# Reading a minibinder's interface through its mutations

Our target is a short-chain dehydrogenase from Pseudomonas.

Here is its sequence: MSKYIPLQTNFPDCPVLLIDSDEPLAHVLDCAHQRIKAGTDLLESLTSVTIKGIEDGDLYRLTSAAYLLLREGVDLLEVVRRGVE

And here is the minibinder we start from: SEAIKRAAREFRRELIKKIKRINRLIGRLLAVKAPSVVRENPGASLDDLLLLAAADARRNGNEDLAKRFETLARVRERTREILELTQAFIDA

Computed backbone of the complex, before any changes:
Amino acid sequence: MSKYIPLQTNFPDCPVLLIDSDEPLAHVLDCAHQRIKAGTDLLESLTSVTIKGIEDGDLYRLTSAAYLLLREGVDLLEVVRRGVE
Amino acid sequence: SEAIKRAAREFRRELIKKIKRINRLIGRLLAVKAPSVVRENPGASLDDLLLLAAADARRNGNEDLAKRFETLARVRERTREILELTQAFIDA
Repeated sequence: MSKYIPLQTNFPDCPVLLIDSDEPLAHVLDCAHQRIKAGTDLLESLTSVTIKGIEDGDLYRLTSAAYLLLREGVDLLEVVRRGVE
Repeated sequence: SEAIKRAAREFRRELIKKIKRINRLIGRLLAVKAPSVVRENPGASLDDLLLLAAADARRNGNEDLAKRFETLARVRERTREILELTQAFIDA
């Protein structure tokens, strides 16, 4: 019935992004890994660019994107955790 | 299953290495964007420095920078949460 788990990154009362709880847990874990890798790789790339020249607006946009990816990763890992318990 | 545990162990090892690099990034950002906070608080944790830097940015009227330091603190919290969750898989 309710086979879909809303992400916490959705707006309140607007469950647009859903996790299919019937997916094999290994697939959900792969998705979590992908998001976390993307978010952490983005943050690491900032250390390769001229930090002194980075504007606050660019810093905001880049760190906000990384945060969203990490938040999605946490939501996906939580589904995996509950599925193995 | 053992497949999930093995994947979690490999993933966790990679993540720990990336967290070290992310913490270096945060240290550099603090040194560039909040040098007085870093200088005036030797021995403070990165989380303490981020909070102090956010407060300092607000005192100087730079709300955008303050939010950036707070977002980085949330990023650090997420990385700890990910390590805890993946350890729970391994221990289960």

Every structure and binding outcome here is computed, and none is measured.

## Glu81Leu

Let's begin in the binder's fourth helix, where Glu81 rests against the target's Val74, and put in a leucine.

This mutant is predicted to associate with the target far less readily than the starting design, which we keep. No reliable bound structure emerges. Leucine beside valine sounds like a natural match, so the original contact doesn't explain the loss.

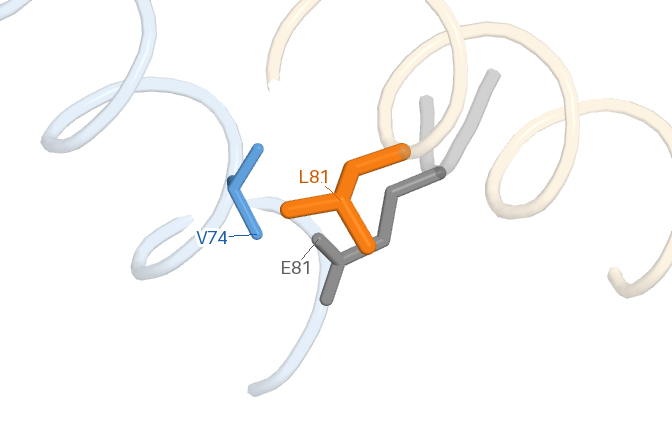
Glu81Leu laid onto the earlier pose, with the old side chain in gray, the new one in orange and the target's Val74 in blue. Each close-up shows one of several predicted models, with close polar atoms joined by dashes; the text goes by what most predictions agree on, which may be fewer bonds.

## Leu65Ser/Leu85Asn

Now two leucines in that helix turn polar. Leu65 lies against the target's Asp56, and Leu85 against its Leu77 and Arg81.

After these mutations, the binder is expected to hold on far more loosely than the starting design, and we drop both. Its placement becomes uncertain. Lost hydrophobic packing is a plausible cause, though this pair alone can't tell us which position matters.

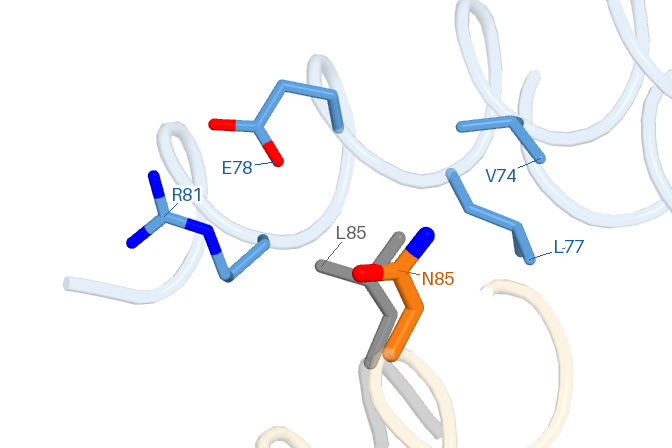
Leu85Asn laid onto the earlier pose, with target residues Val74, Leu77, Glu78 and Arg81.

## Ile4Val

Over in the first helix, Ile4 only grazes the target's Leu25, Leu29 and Val84. Valine trims it by one carbon.

By prediction, this mutant binds about as well as the starting design, so we stay with isoleucine. Valine still brushes the target's Leu29, and there is presumably little here to lose.

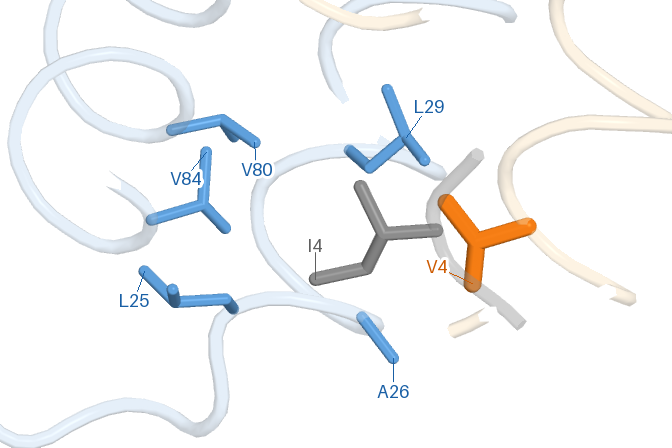
Ile4Val with target residues Leu25, Ala26, Leu29, Val80 and Val84.

## Arg21His/Leu85Gln

The binder's Arg21, in the first helix, forms a salt bridge with the target's Glu44. It becomes histidine, while glutamine replaces Leu85 beside the target's Leu77 and Arg81.

Predicted association is much weaker than for the starting design, so neither mutation stays. We get no trustworthy pose. A mostly uncharged histidine would likely give up the salt bridge, and glutamine makes a greasy contact polar; either could be responsible.

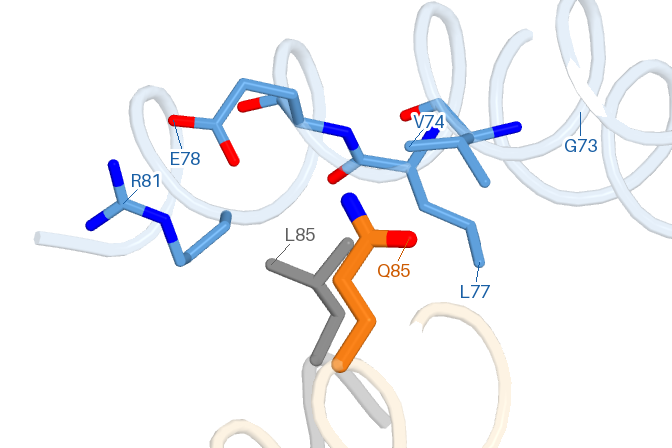
Leu85Gln laid onto the earlier pose, near the target's Val74, Leu77, Glu78 and Arg81.

## Leu72Lys/Phe89His

Back in the fourth helix, Leu72 touches the target's Thr63, and Phe89 sits against its Leu77, Val80 and Arg81. They become lysine and histidine.

With both in place, the modelled hold is far looser than the starting design's, and we discard them. The binder can't be placed with confidence. Burying a charge could be costly, as could making the ring more polar, but we can't separate the two.

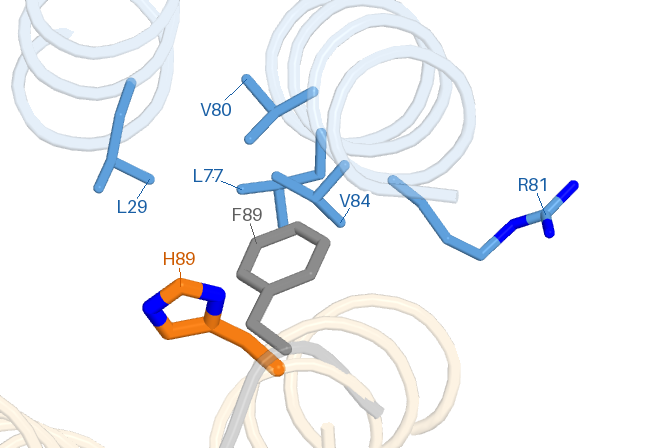
Phe89His laid onto the earlier pose, with target residues Leu29, Leu77, Val80, Arg81 and Val84.

## Leu85Asn

Here asparagine replaces Leu85 with no second mutation, again at the contact with the target's Leu77 and Arg81.

The mutant is predicted to bind far worse than the starting design, so leucine stays. Once more there is no dependable pose. This mutation is therefore enough by itself to cause a large loss, probably because a short, polar amide can't replace leucine's nonpolar packing. The effect of Leu65Ser remains unknown.

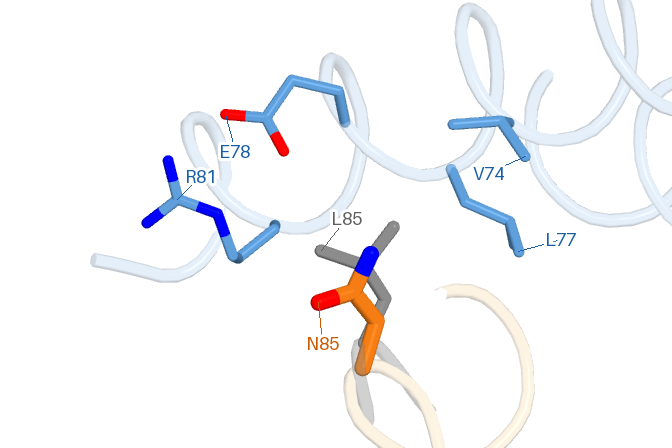
Leu85Asn laid onto the earlier pose, among the target's Val74, Leu77, Glu78 and Arg81.

## Arg78Ala

Arg78, also in the fourth helix, leans on the target's Tyr67, Arg71 and Val74, with its positive charge near that of Arg71. Alanine cuts it back to a methyl group.

This mutant is computed to associate far more readily than the starting design, and it becomes the best design so far. Alanine hardly reaches those residues, and the target's Leu70 now meets the binder's Ile82 instead of its Val75. The likely lesson is that relieving repulsion between two arginines is worth more than the packing we give up.

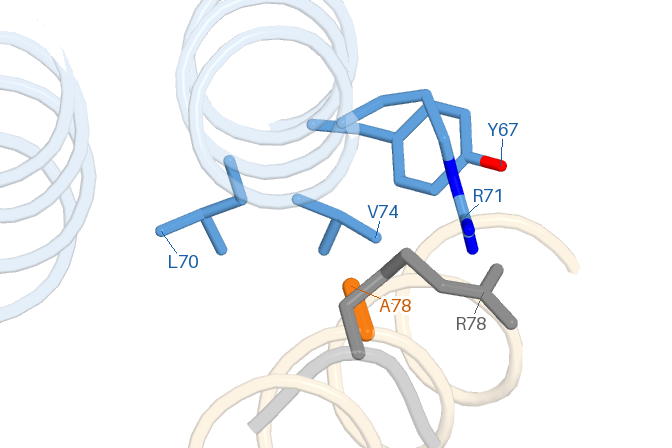
Arg78Ala with target residues Tyr67, Leu70, Arg71 and Val74.

## Leu72Asn

Carrying Ala78 forward, we change Leu72, which lies against the target's Thr63, to asparagine.

After this mutation, the binder is predicted to hold on more tightly than the best design so far, and we keep it. Asparagine only skims Thr63. Elsewhere, the binder's Lys18 gains a hydrogen bond to the target's Thr40, and its Arg68 and Thr71 settle against the target's Asp56 and Ser64. Some first-helix packing on the target's Ile51 and Leu59 is lost. The benefit may come from the helices seating differently, since asparagine itself adds no contact.

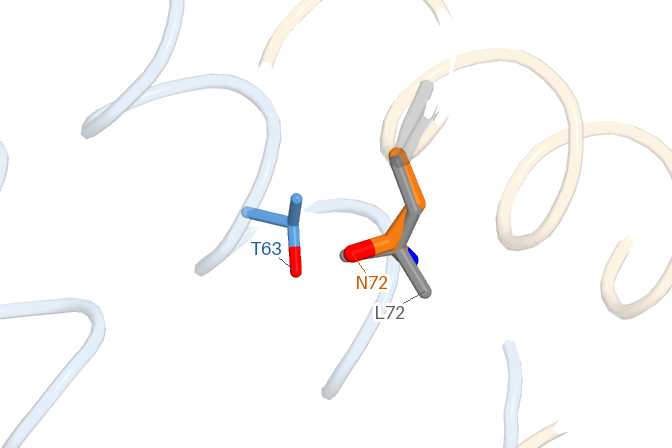
Leu72Asn beside the target's Thr63.

## Phe11Gly/Leu85Tyr

We now build on Leu72Asn/Arg78Ala. Phe11, in the first helix, covers the target's His33 and Ile36, and becomes glycine. Leu85, at this point surrounded by the target's Val74, Leu77, Glu78 and Arg81, becomes tyrosine.

The prediction is that this mutant binds worse than the best design so far, so we leave it behind. Glycine makes no lasting contact, while tyrosine keeps leucine's neighbors and adds a hydrogen bond to Glu78. Losing the ring at position 11 may be the cost, but tyrosine could share the blame.

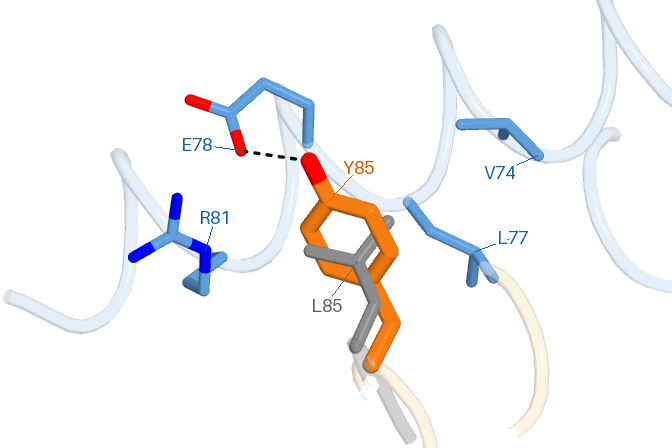
Leu85Tyr with target residues Val74, Leu77, Glu78 and Arg81.

## Leu85Phe

What about phenylalanine alone in place of Leu85, facing the target's Val74, Leu77, Glu78 and Arg81?

This mutant is expected to associate far less readily than the best design so far, and leucine stays. The ring keeps only Leu77, and the binder's Lys18 and Arg68 lose contacts farther away. Being hydrophobic is apparently not enough, and a flat ring may fit poorly here. The larger tyrosine suffers less, perhaps thanks to its hydrogen bond, though its partner mutation clouds that comparison.

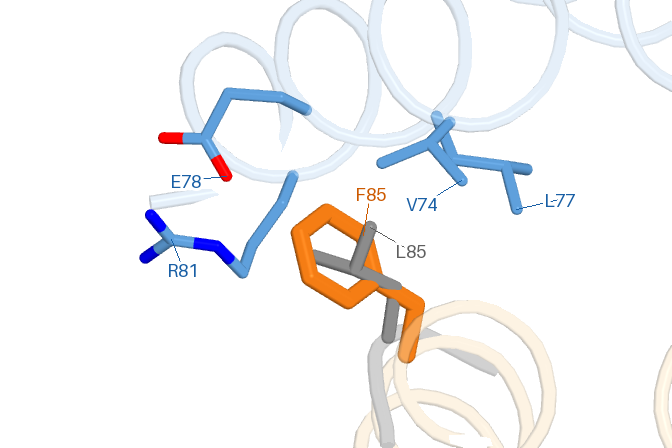
Leu85Phe among the target's Val74, Leu77, Glu78 and Arg81.

## Ile4Val on Leu72Asn/Arg78Ala

Valine comes up again at position 4, where the binder's isoleucine now just brushes the target's Leu29.

With this mutation, the computed hold is about as tight as that of the best design so far, which stands. Valine has no consistent contact with the target, again suggesting that this position contributes little.

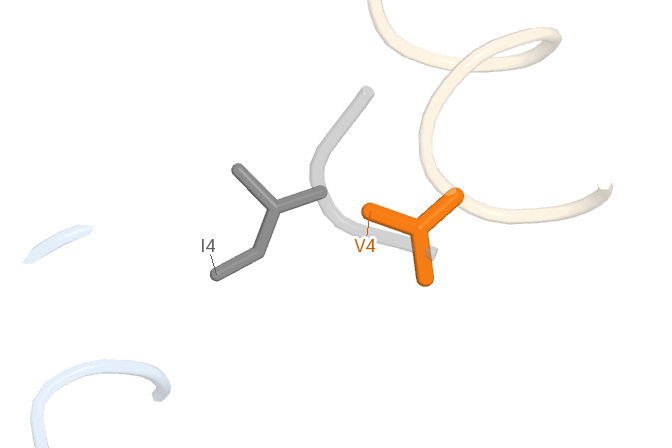
Ile4Val with the old binder laid onto the new pose and no target residue near enough to draw.

## Leu65Tyr

Early in the fourth helix, Leu65 rests on the target's Asp56. Tyrosine brings a ring and a hydroxyl group.

This mutant binds worse than the best design so far, according to the prediction, and we set it aside. Tyrosine does keep the packing and hydrogen-bonds to Asp56, and the first helix gains some contacts. But the binder's Asp64 leaves the target's Asp56 and Gly57, and its Lys18 loses the bond to the target's Thr40. Making room for the ring may cost more than the new bond returns.

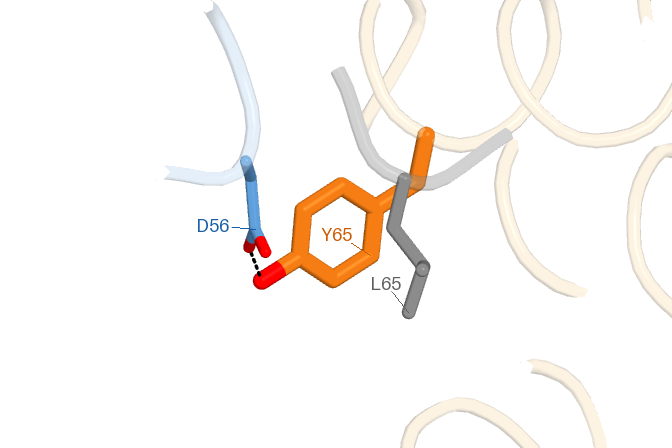
Leu65Tyr beside the target's Asp56.

## Glu81Pro/Phe89Tyr

The binder's Glu81 now forms a salt bridge with the target's Arg71, besides touching its Val74. It becomes proline, and Phe89, against the target's Leu77, Val80 and Arg81, becomes tyrosine.

In the model, this mutant associates far less readily than the best design so far, so both mutations go. Neither new residue keeps a stable contact, the binder shifts, and its Lys33 loses a salt bridge to the target's Asp56. Proline disrupts helical hydrogen bonding and is a natural suspect, but we can't clear tyrosine.

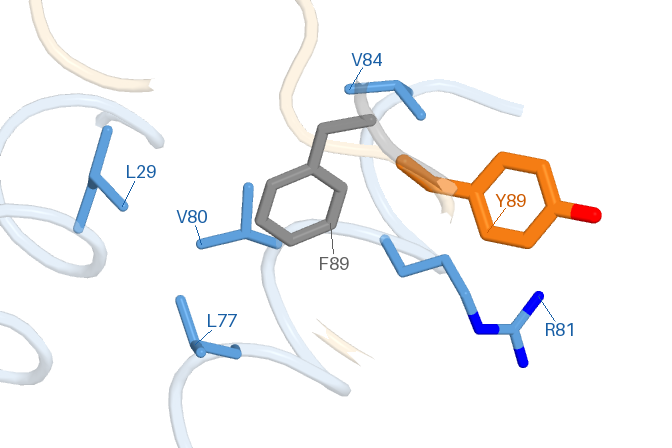
Phe89Tyr with target residues Leu29, Leu77, Val80, Arg81 and Val84.

## Lys67Arg/Leu85Glu

In the fourth helix, Lys67 lies along the target's Tyr60 and becomes arginine. Glutamate replaces Leu85 among the target's Val74, Leu77, Glu78 and Arg81.

After this pair, the predicted grip is much looser than that of the best design so far, and we keep neither. No credible pose is found. Arginine preserves the charge, so suspicion falls on glutamate, which brings an acid near Glu78 and nonpolar side chains, although we don't see it alone.

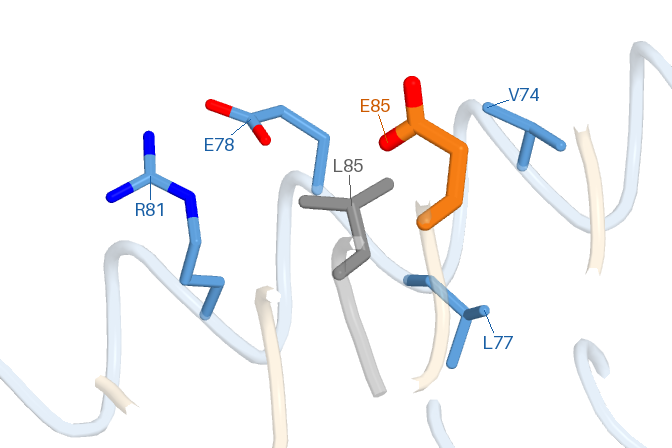
Leu85Glu with the target's Val74, Leu77, Glu78 and Arg81.

## Asp64His/Leu85His

Next, two fourth-helix residues become histidine: Asp64, which touches the target's Asp56 and Gly57, and Leu85, with the same neighbors as before.

This mutant is expected to bind far worse than the best design so far, and it is dropped. His64 retains its contacts, but His85 keeps only the target's Leu77 and Glu78, and the binder's Arg68 and Thr71 lose packing. That points toward position 85 without proving it.

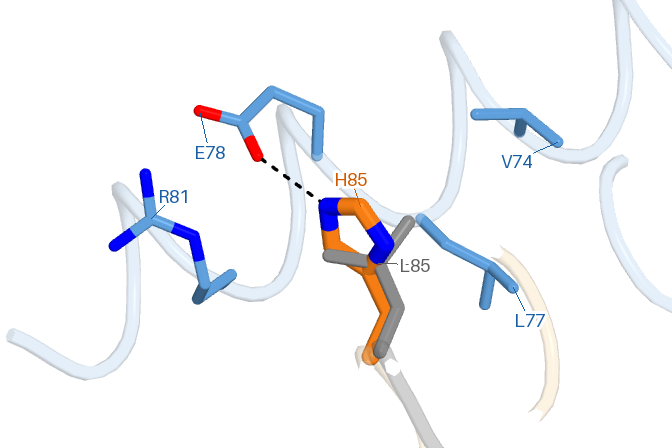
Leu85His among target residues Val74, Leu77, Glu78 and Arg81.

## Leu25Trp/Arg68Ala

Here one side chain grows and another shrinks. The binder's Leu25, in the first helix, touches the target's Thr47 and becomes tryptophan. Arg68, in the fourth, lies against the target's Asp56, Leu59 and Tyr60, with a salt bridge to Asp56, and becomes alanine.

This mutant is predicted to associate far more readily than the best design so far, and takes its place. Tryptophan spreads across the target's Leu46, Thr47, Ile51 and Leu59, while alanine still meets Leu59 and Tyr60. The binder's Leu15 and Leu29 gain packing, and its Arg28 bonds to the backbone of Thr47, though its Lys18 loses contacts. Plausibly the big ring covers a hydrophobic patch and alanine makes room, but the credit belongs to the pair.

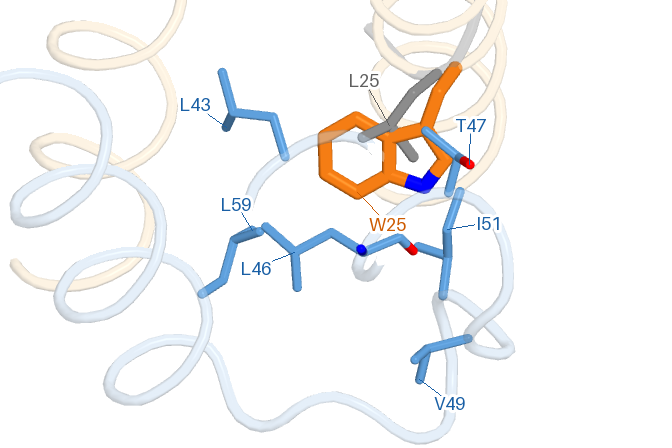
Leu25Trp with target residues Leu43, Leu46, Thr47, Val49, Ile51 and Leu59.

## Arg74Ile

With that pair carried forward, isoleucine replaces the fourth helix's Arg74, which rests on the target's Tyr67.

After this mutation, the binder is modelled as holding on about as tightly as the best design so far, so arginine stays. Isoleucine still meets Tyr67, while the binder's Val75 loses touch with the target's Leu43. The positive charge seems dispensable.

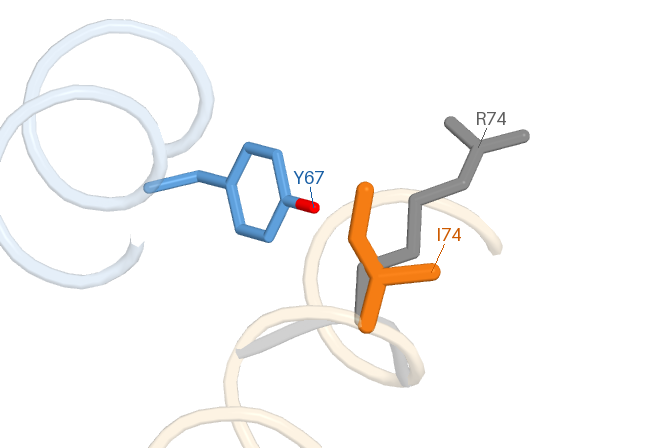
Arg74Ile beside the target's Tyr67.

## Arg74Gln

At the same contact with the target's Tyr67, Arg74 now becomes glutamine, polar but uncharged.

This mutant and the best design so far are predicted to bind about equally, and again we keep arginine. Glutamine also lies against Tyr67, which suggests that the ring accepts quite different neighbors.

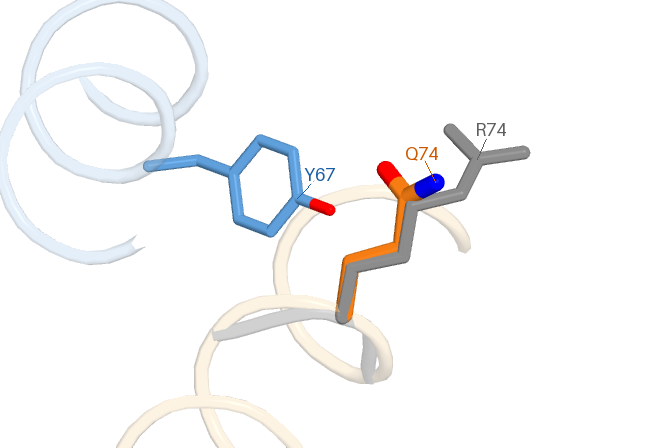
Arg74Gln beside the target's Tyr67.

## What this target wants from a binder

The best design overall is Leu25Trp/Arg68Ala/Leu72Asn/Arg78Ala, predicted to bind far better than the starting design.

Here is its sequence: SEAIKRAAREFRRELIKKIKRINRWIGRLLAVKAPSVVRENPGASLDDLLLLAAADARRNGNEDLAKAFETNARVREATREILELTQAFIDA

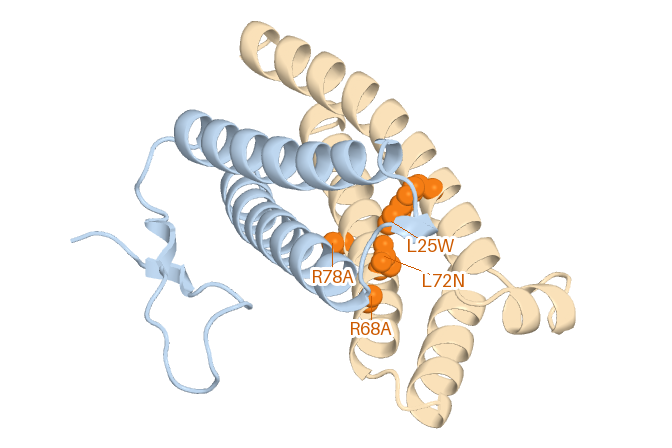
The whole final complex, with the target in pale blue, the binder in pale orange and side chains that differ from the start as orange spheres.

So what should you take away? The predictions favor hydrophobic faces on two binder helices. In the first, Phe11, Leu15, Ile22, Trp25, Leu29 and Val32 follow the target from His33 to Leu59, with the large ring at 25 favored together with a small residue at 68. In the fourth, Val75, Ile82, Leu85 and Phe89 cover a surface that includes the target's Tyr67, Val74, Leu77 and Val80.

Around those faces, the favored design pairs opposite charges: the binder's Lys18, Arg21, Lys33 and Glu81 meet the target's Asp41, Glu44, Asp56 and Arg71, respectively. The predictions also prefer alanine at binder position 78 and asparagine over leucine at 72, while positions 4 and 74 tolerate the replacements tried.

They argue against an arginine at 78 facing the target's Arg71, a tyrosine at 65 and a leucine at 81. Most consistently, they favor keeping leucine at 85: every mutant with a polar, charged or aromatic residue there, alone or paired, is predicted to bind less well.